# Tuning a minibinder against endoribonuclease YbeY

The target, YbeY from Eubacteriales: MLEIYNADKESEKLIKKVYKAALKYFSQKDIFEVEIEIVDKDEIQSINKEARGVDAVTDVLSFPNLEIRKNLPVKKSDFPLDVDPDSGKLLLGETVMCMDKILEQSEEFGTTPEREAGYLFLHSLLHLFGYDHMEDDEKAEMREKEEEILKTIGLSR

The starting 76-residue binder: MKEEIIEVILEYFRPKVERSNAERKRRGEPPLDPDYVLAEVLAEIRASLANGGTDVQKIVKDVYKKFREFRPVYER

Here is the predicted structure of the unmutated complex.
């Protein structure tokens, strides 16, 4: 279950498509509740300062909730205190995206806004699934999964 | 017991603050003060209990929604 805020129709469709592709890739049942907020530059700068102490505009911020120690798939019974009693879904986390910043980056990289936004949301989603990229081997693994998933929906980097 | 509910929820949040501080350290960012953070969490738990709330999952959700900045965060 995706709770998407302030997204236009095309962004909402893109986010849903990427989410479904990622779940399929990991053979993961859709047992999650995920909050996705689209915000402007001033808002994401404020959130970045509050959350990280960095007073700067950025493209995406990811707030994982689950302590996933092994790879997907996971079950609700693995995280009993993380089940939202209203929806019955696992609280996976939150993604905050700045579409204005993403548009600027797509122009800089010579890609489309759709591809850039799709990649950045997927990247965030992998963080919510417990992936990290502080080490070179972790970075390579994460990038490989991102490219494989994006290929299945025609958004290869 | 209300004390048991408080203890369960505080022990749920303690590792999240520790993980957030581990991530902050790796990025060279200032750590959260664990005593301050857990005191804020405790205040929210007590407010929920005072309003008759006893559902641990509901209290956890309310605290989770309120305190985004206490959780791990990734920029790209």
């Amino acid at each position: 279950m995706l709770e998407i805020y302030n997204a236009d129709k095309e962004s909402e469709k893109l986010i849903k498509k990427v989410y479904k592709a990622a779940l399929k890739y990991f053979s993961q049942k859709d047992i999650f509740e995920v909050e996705i907020e689209i915000v402007d530059k001033d808002e994401i700068q404020s959130i970045n300062k509050e959350a990280r102490g960095v007073d700067a505009v950025t493209d995406v911020l990811s707030f994982p909730n689950l302590e996933i120690r092994k790879n997907l798939p996971v079950k609700k019974s693995d995280f009993p205190l993380d089940v939202d009693p209203d929806s019955g879904k696992l609280l996976l986390g939150e993604t905050v995206m700045c579409m204005d910043k993403i548009l600027e980056q797509s122009e800089e990289f010579g890609t489309t806004p759709e591809r850039e936004a799709g990649y950045l949301f997927l990247h965030s989603l992998l963080h919510l699934f417990g992936y990290d990229h502080m080490e070179d081997d972790e970075k390579a693994e994460m990038r490989e999964k991102e490219e494989e998933i994006l290929k299945t929906i025609g958004l290869s980097r | 017991m209300k004390e048991e509910i408080i203890e369960v929820i505080l022990e749920y949040f303690r590792p999240k603050v520790e993980r957030s501080n581990a991530e902050r350290k790796r990025r060279g960012e200032p750590p959260l003060d664990p005593d301050y953070v857990l005191a804020e969490v405790l205040a929210e738990i007590r407010a929920s209990l005072a309003n008759g709330g006893t559902d641990v999952q509901k209290i956890v959700k309310d605290v989770y929604k309120k305190f985004r900045e206490f959780r791990p965060v990734y920029e790209r």

The site follows the target's V60–P64 strand into the N65–E67 loop. Around it lie the target's A51 and R52, a histidine cluster (H123, H127, H133) and acidic patches near D82 and D132.

All structures and outcomes here are predictions from modelled interfaces, not measurements. Each mutant is compared with the parent, the best design so far, and swaps always name binder residues.

## 1. R19K and Q57K

Binder R19 forms a salt bridge with target E67, and binder Q57 hydrogen-bonds to target P80's backbone. Do two lysines improve binding?

No, predicted binding declines. Both bonds disappear. Lysine keeps arginine's charge but may lack its reach, though either swap could be responsible.

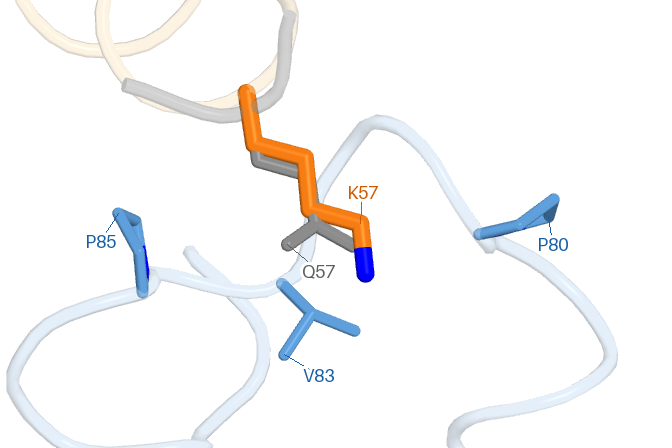
Q57K beside target P80 and P85, with the old side chain gray, the new one orange and target residues blue. Only one of the repeated predictions is pictured each time, with dashes for its possible hydrogen bonds; some don't hold up in repeat predictions, and the text doesn't count them.

## 2. E23M and S48D

Binder E23 sits near target D132, while binder S48 has no lasting contact. Is binding better after these swaps, or not?

Better, the model says, and this becomes the parent. Neither new residue holds the target, so relief of repulsion between two acids is a plausible explanation.

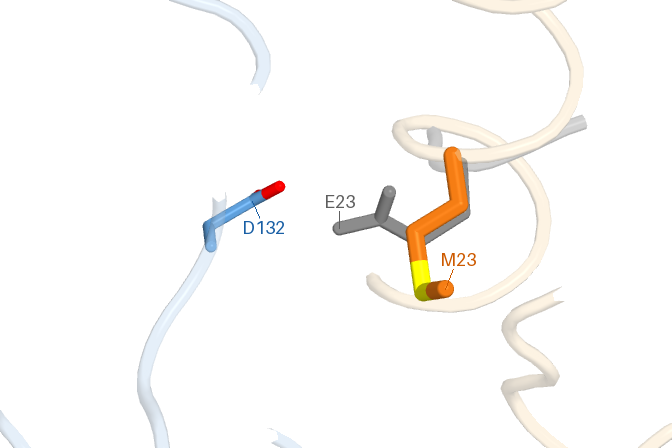
E23M near target D132.

## 3. Y64F and E75T

Binder Y64 hydrogen-bonds to target P64's backbone, and binder E75 bonds to target R52 and T58. Should you prioritize this mutant?

No, expected binding falls. Phenylalanine lacks the bonding hydroxyl, and threonine merely rests against target R52. Either loss could matter.

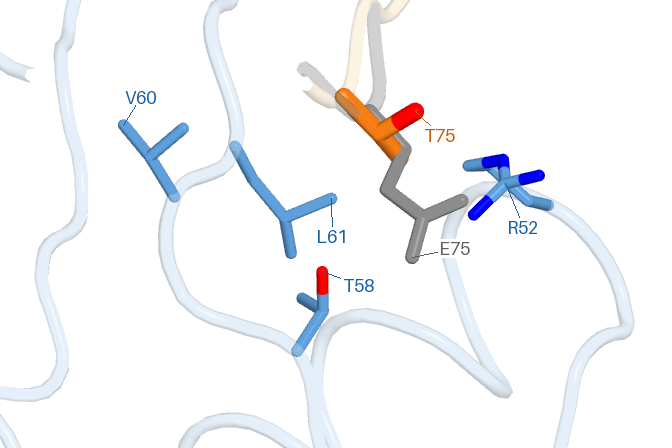
E75T among target R52, T58 and L61.

## 4. Y64F and R76Q

The same tyrosine swap now accompanies a change at the binder's last residue, R76, which pairs with target D59. Which binds more strongly, mutant or parent?

The parent, by prediction. Glutamine replaces the salt bridge with hydrogen bonds to target D59 and V60. The missing tyrosine hydroxyl is again a suspect, but is not tested alone.

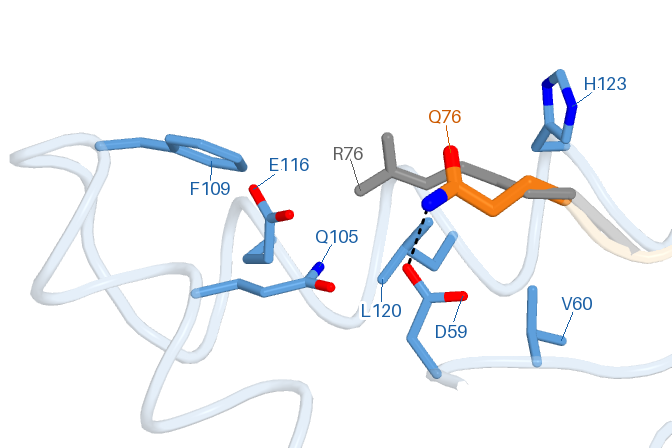
R76Q near target D59, V60 and L120.

## 5. R76H

Binder R76 also lies against target L120. Does histidine alone improve binding?

No, computed binding is on a par, and the parent stays. Hydrogen bonds to target D59 and V60 may offset the lost contacts.

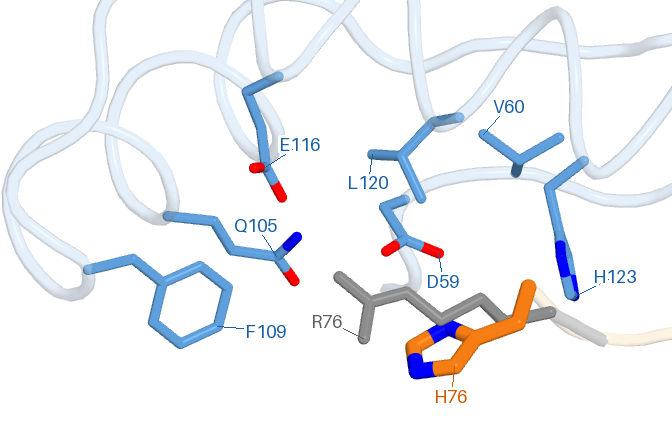
R76H near target D59, V60 and L120.

## 6. R19W and E29L

Binder R19 touches target P64, L66 and E67, while binder E29 only grazes target R52 and V54. Is binding better with hydrophobic replacements?

Yes, in the model, and both swaps carry forward. Tryptophan spreads across target P64 through E67, and leucine settles against target R52. Broader packing probably helps, as may new salt bridges from binder K16, R26 and R27.

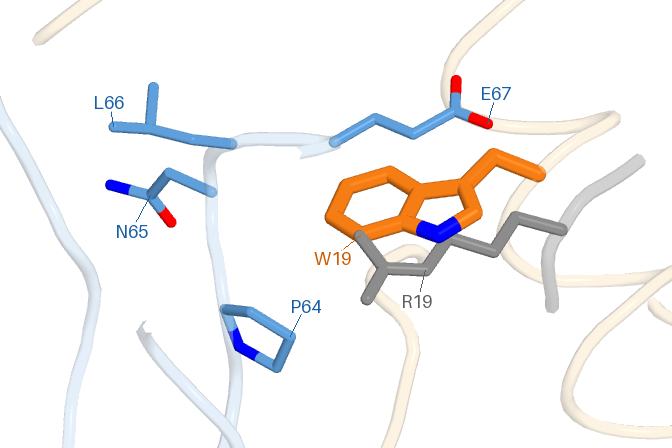
R19W beside target P64, N65, L66 and E67.

## 7. K16N and R24M

In the binder's first helix, K16 bonds to target D82 and the N65 backbone, and binder R24 to target A51's backbone. Is this pair worth prioritizing?

No, predicted binding falls sharply. Asparagine loses contact, and methionine only brushes target A51. Long hydrogen-bond donors seem important at one or both positions.

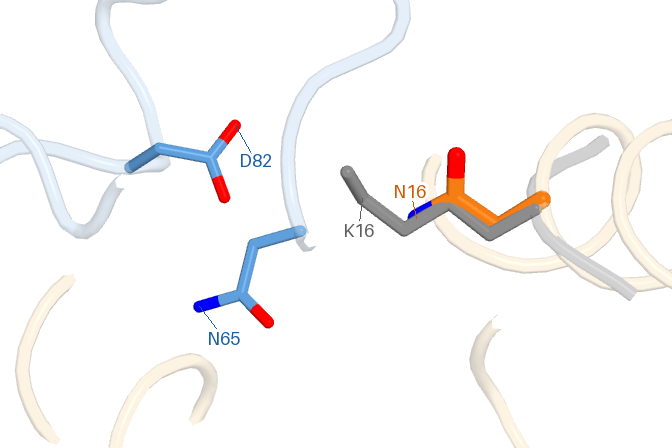
K16N near target N65 and D82.

## 8. W19R and Y74L

Binder W19 covers target P64–E67, and Y74 in the binder's tail meets target S62, P64 and H127. How does this mutant rank against the parent?

The parent is predicted to bind more strongly. Arginine touches only target E67, while leucine keeps the backbone bond to target S62 but packs less widely. Lost aromatic surface is a likely cause.

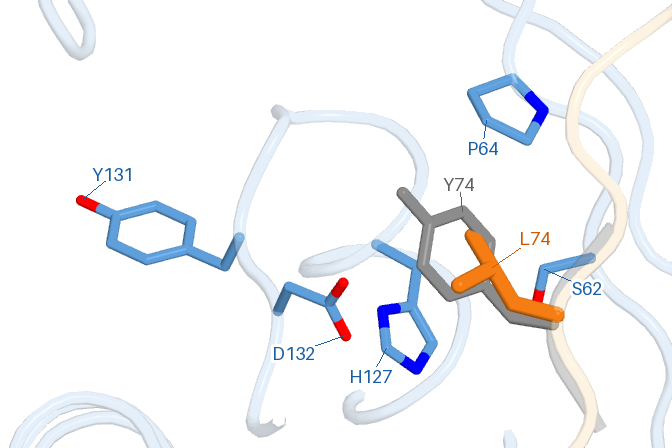
Y74L among target S62, P64 and H127.

## 9. R24T and K61S

Binder R24 reaches target A51, and binder K61 pairs with target E33 and D84. Do short polar side chains improve binding?

No, modelled binding declines. Threonine loses touch, and serine offers just a hydrogen bond to target D84. One or both may be too short.

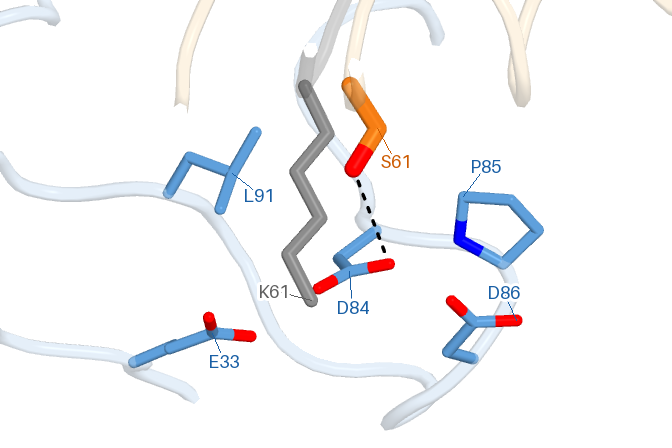
K61S near target E33, D84 and L91.

## 10. R27L

Binder R27 pairs with target D132 and leans on target M134. Is binding better with leucine, or not?

Not better; the prediction is about unchanged, so the parent stays. Leucine keeps the contact with target M134, suggesting the salt bridge adds little.

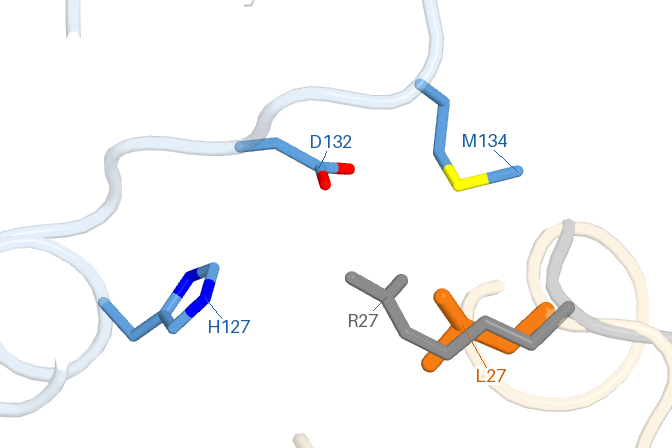
R27L beside target D132 and M134.

## 11. Q57W and E75S

Binder Q57 touches target P80, L81 and P85, while binder E75 holds target R52 and T58. Should this mutant take priority?

There is no particular reason, as expected binding is similar. Tryptophan covers target D82–P85 and L91, but serine gives up glutamate's polar bonds. Gain and loss may cancel, and neither swap is kept.

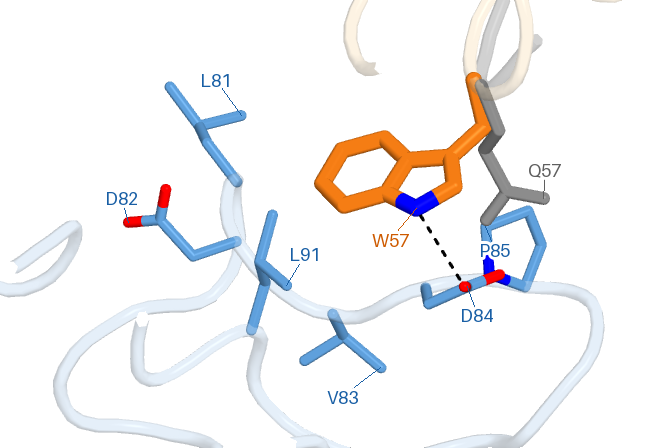
Q57W near target D82–P85 and L91, with the old binder laid onto the new pose.

## 12. K61A and R76P

Binder K61 forms salt bridges with target E33 and D84, as binder R76 does with target D59. Which is stronger, mutant or parent?

They look equivalent in the model, so the parent stays. Alanine touches target D84, and proline meets target V60. Binder K65 takes over the lysine's salt bridges, perhaps cushioning the loss.

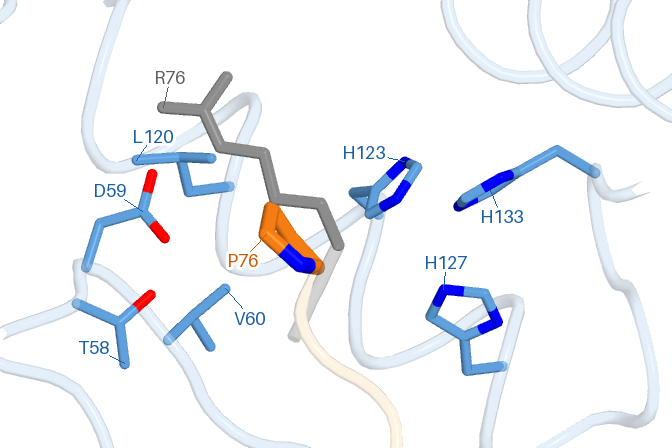
R76P among target D59, V60, H123 and H133.

## 13. R27H

Binder R27 still sits against target D132 and M134. Does histidine improve binding?

Yes, predicted binding improves, giving a new parent. Histidine hydrogen-bonds to target D132 and stays against M134. Its compact polar ring may fit better than flexible arginine while offering a bond leucine cannot.

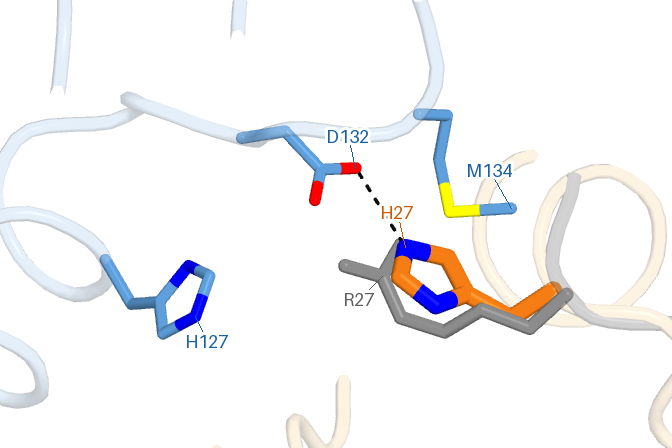
R27H beside target D132 and M134.

## 14. W19Y and H27R

Binder W19 spans target P64–E67, and binder H27 bonds to target D132. Is binding better after these swaps?

No, it is computed to be worse. Tyrosine touches only target E67, and arginine restores its salt bridge but undoes the previous improvement. The smaller aromatic ring may add to that cost.

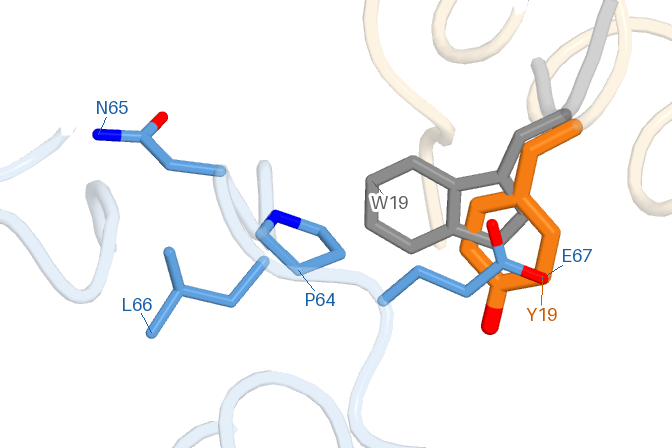
W19Y beside target P64, N65, L66 and E67.

## 15. F70Y and R71K

Binder F70 has no stable contact, while binder R71 meets target F63, N65 and E94. Should you prioritize these swaps?

Yes, expected binding rises, and both are kept. Tyrosine hydrogen-bonds to target N65, while lysine preserves the salt bridge to target E94 and adds packing against P64. Either could supply the gain.

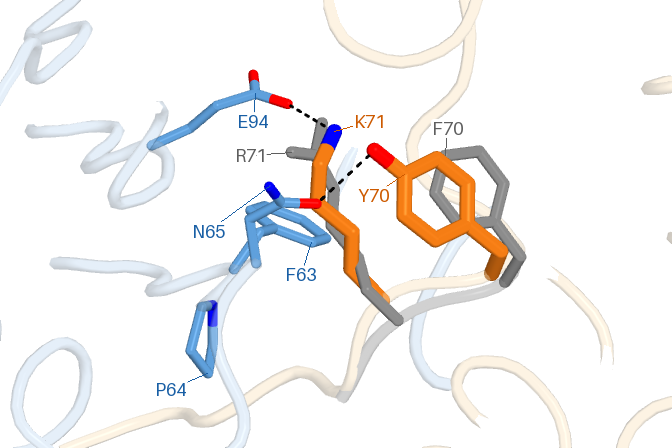
F70Y and R71K near target F63, P64, N65 and E94.

## 16. D55N and R76H

Binder D55 lacks a steady partner, and binder R76 now pairs with target D59 and E116. Does mutant or parent rank higher?

Neither; predicted binding is comparable, and the parent stays. Asparagine skims target P85, while histidine again bonds to target D59 and V60, apparently an even trade.

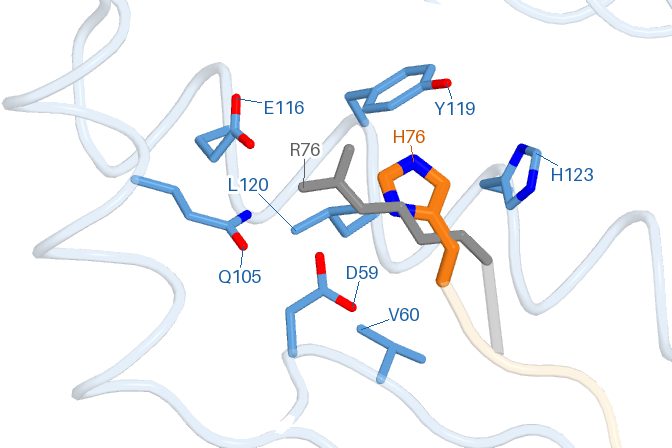
R76H near target D59, V60 and E116.

## 17. E75T and R76H

The binder's last two residues form salt bridges with target R52, D59 and E116. Does replacing both improve binding?

No, modelled binding is level, and neither is kept. Threonine hydrogen-bonds to target T58, V60 and H127, and histidine to target D59, which may compensate.

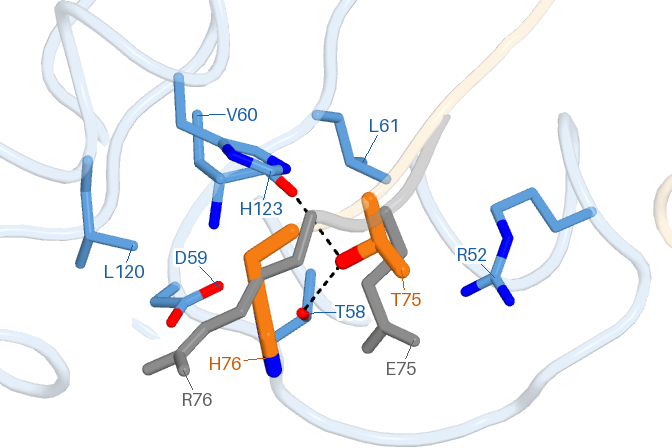
E75T and R76H among target R52, T58, D59 and V60.

## 18. Y64L and Y74Q

Binder Y64 lies against target N65, L91 and G93, and binder Y74 against target P64, H127 and D132. Is binding better without these tyrosines?

No, it is predicted to be far worse. Leucine retains only target N65. Glutamine hydrogen-bonds to target H127 and D132 but leaves P64, suggesting that these bonds cannot make up for losing both rings.

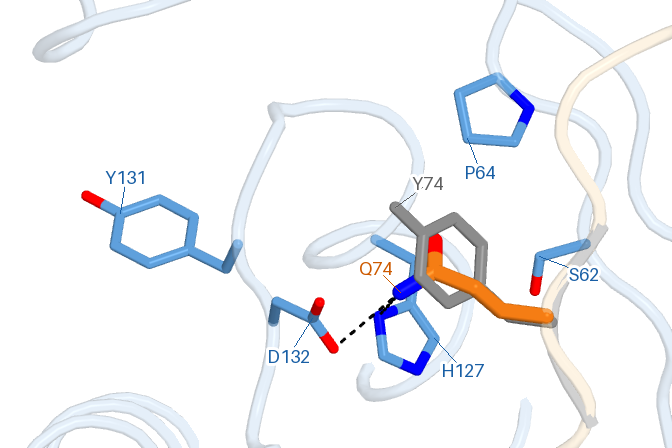
Y74Q among target S62, P64, H127 and D132.

## What this target wants

Mutant 15 is the best design, with far better predicted binding than the start. It carries R19W, E23M, R27H, E29L, S48D, F70Y and R71K.

Its sequence: MKEEIIEVILEYFRPKVEWSNAMRKRHGLPPLDPDYVLAEVLAEIRADLANGGTDVQKIVKDVYKKFREYKPVYER

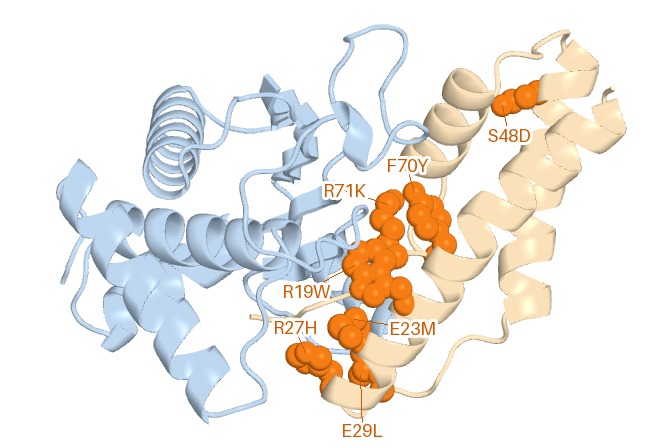
The final complex, with the target pale blue, the binder pale orange and side chains changed from the start as orange spheres.

On the binder's first helix, the predictions favor tryptophan at 19 over target P64–E67, histidine at 27 beside target D132, a neutral residue at 23, and long, basic donors at 16 and 24. Just beyond, leucine suits position 29. Further along, they favor tyrosines at binder 64, 70 and 74, with basic residues facing the target's acids. Binder 76 tolerates histidine, and 57, 61 and 75 accept some changes in combination.

The predictions argue against shortening binder 16 and 24 together, shrinking 19, stripping the tyrosines at 64 and 74, or putting an acid at 23. Of the gains, only R27H is isolated; the others rest on paired swaps.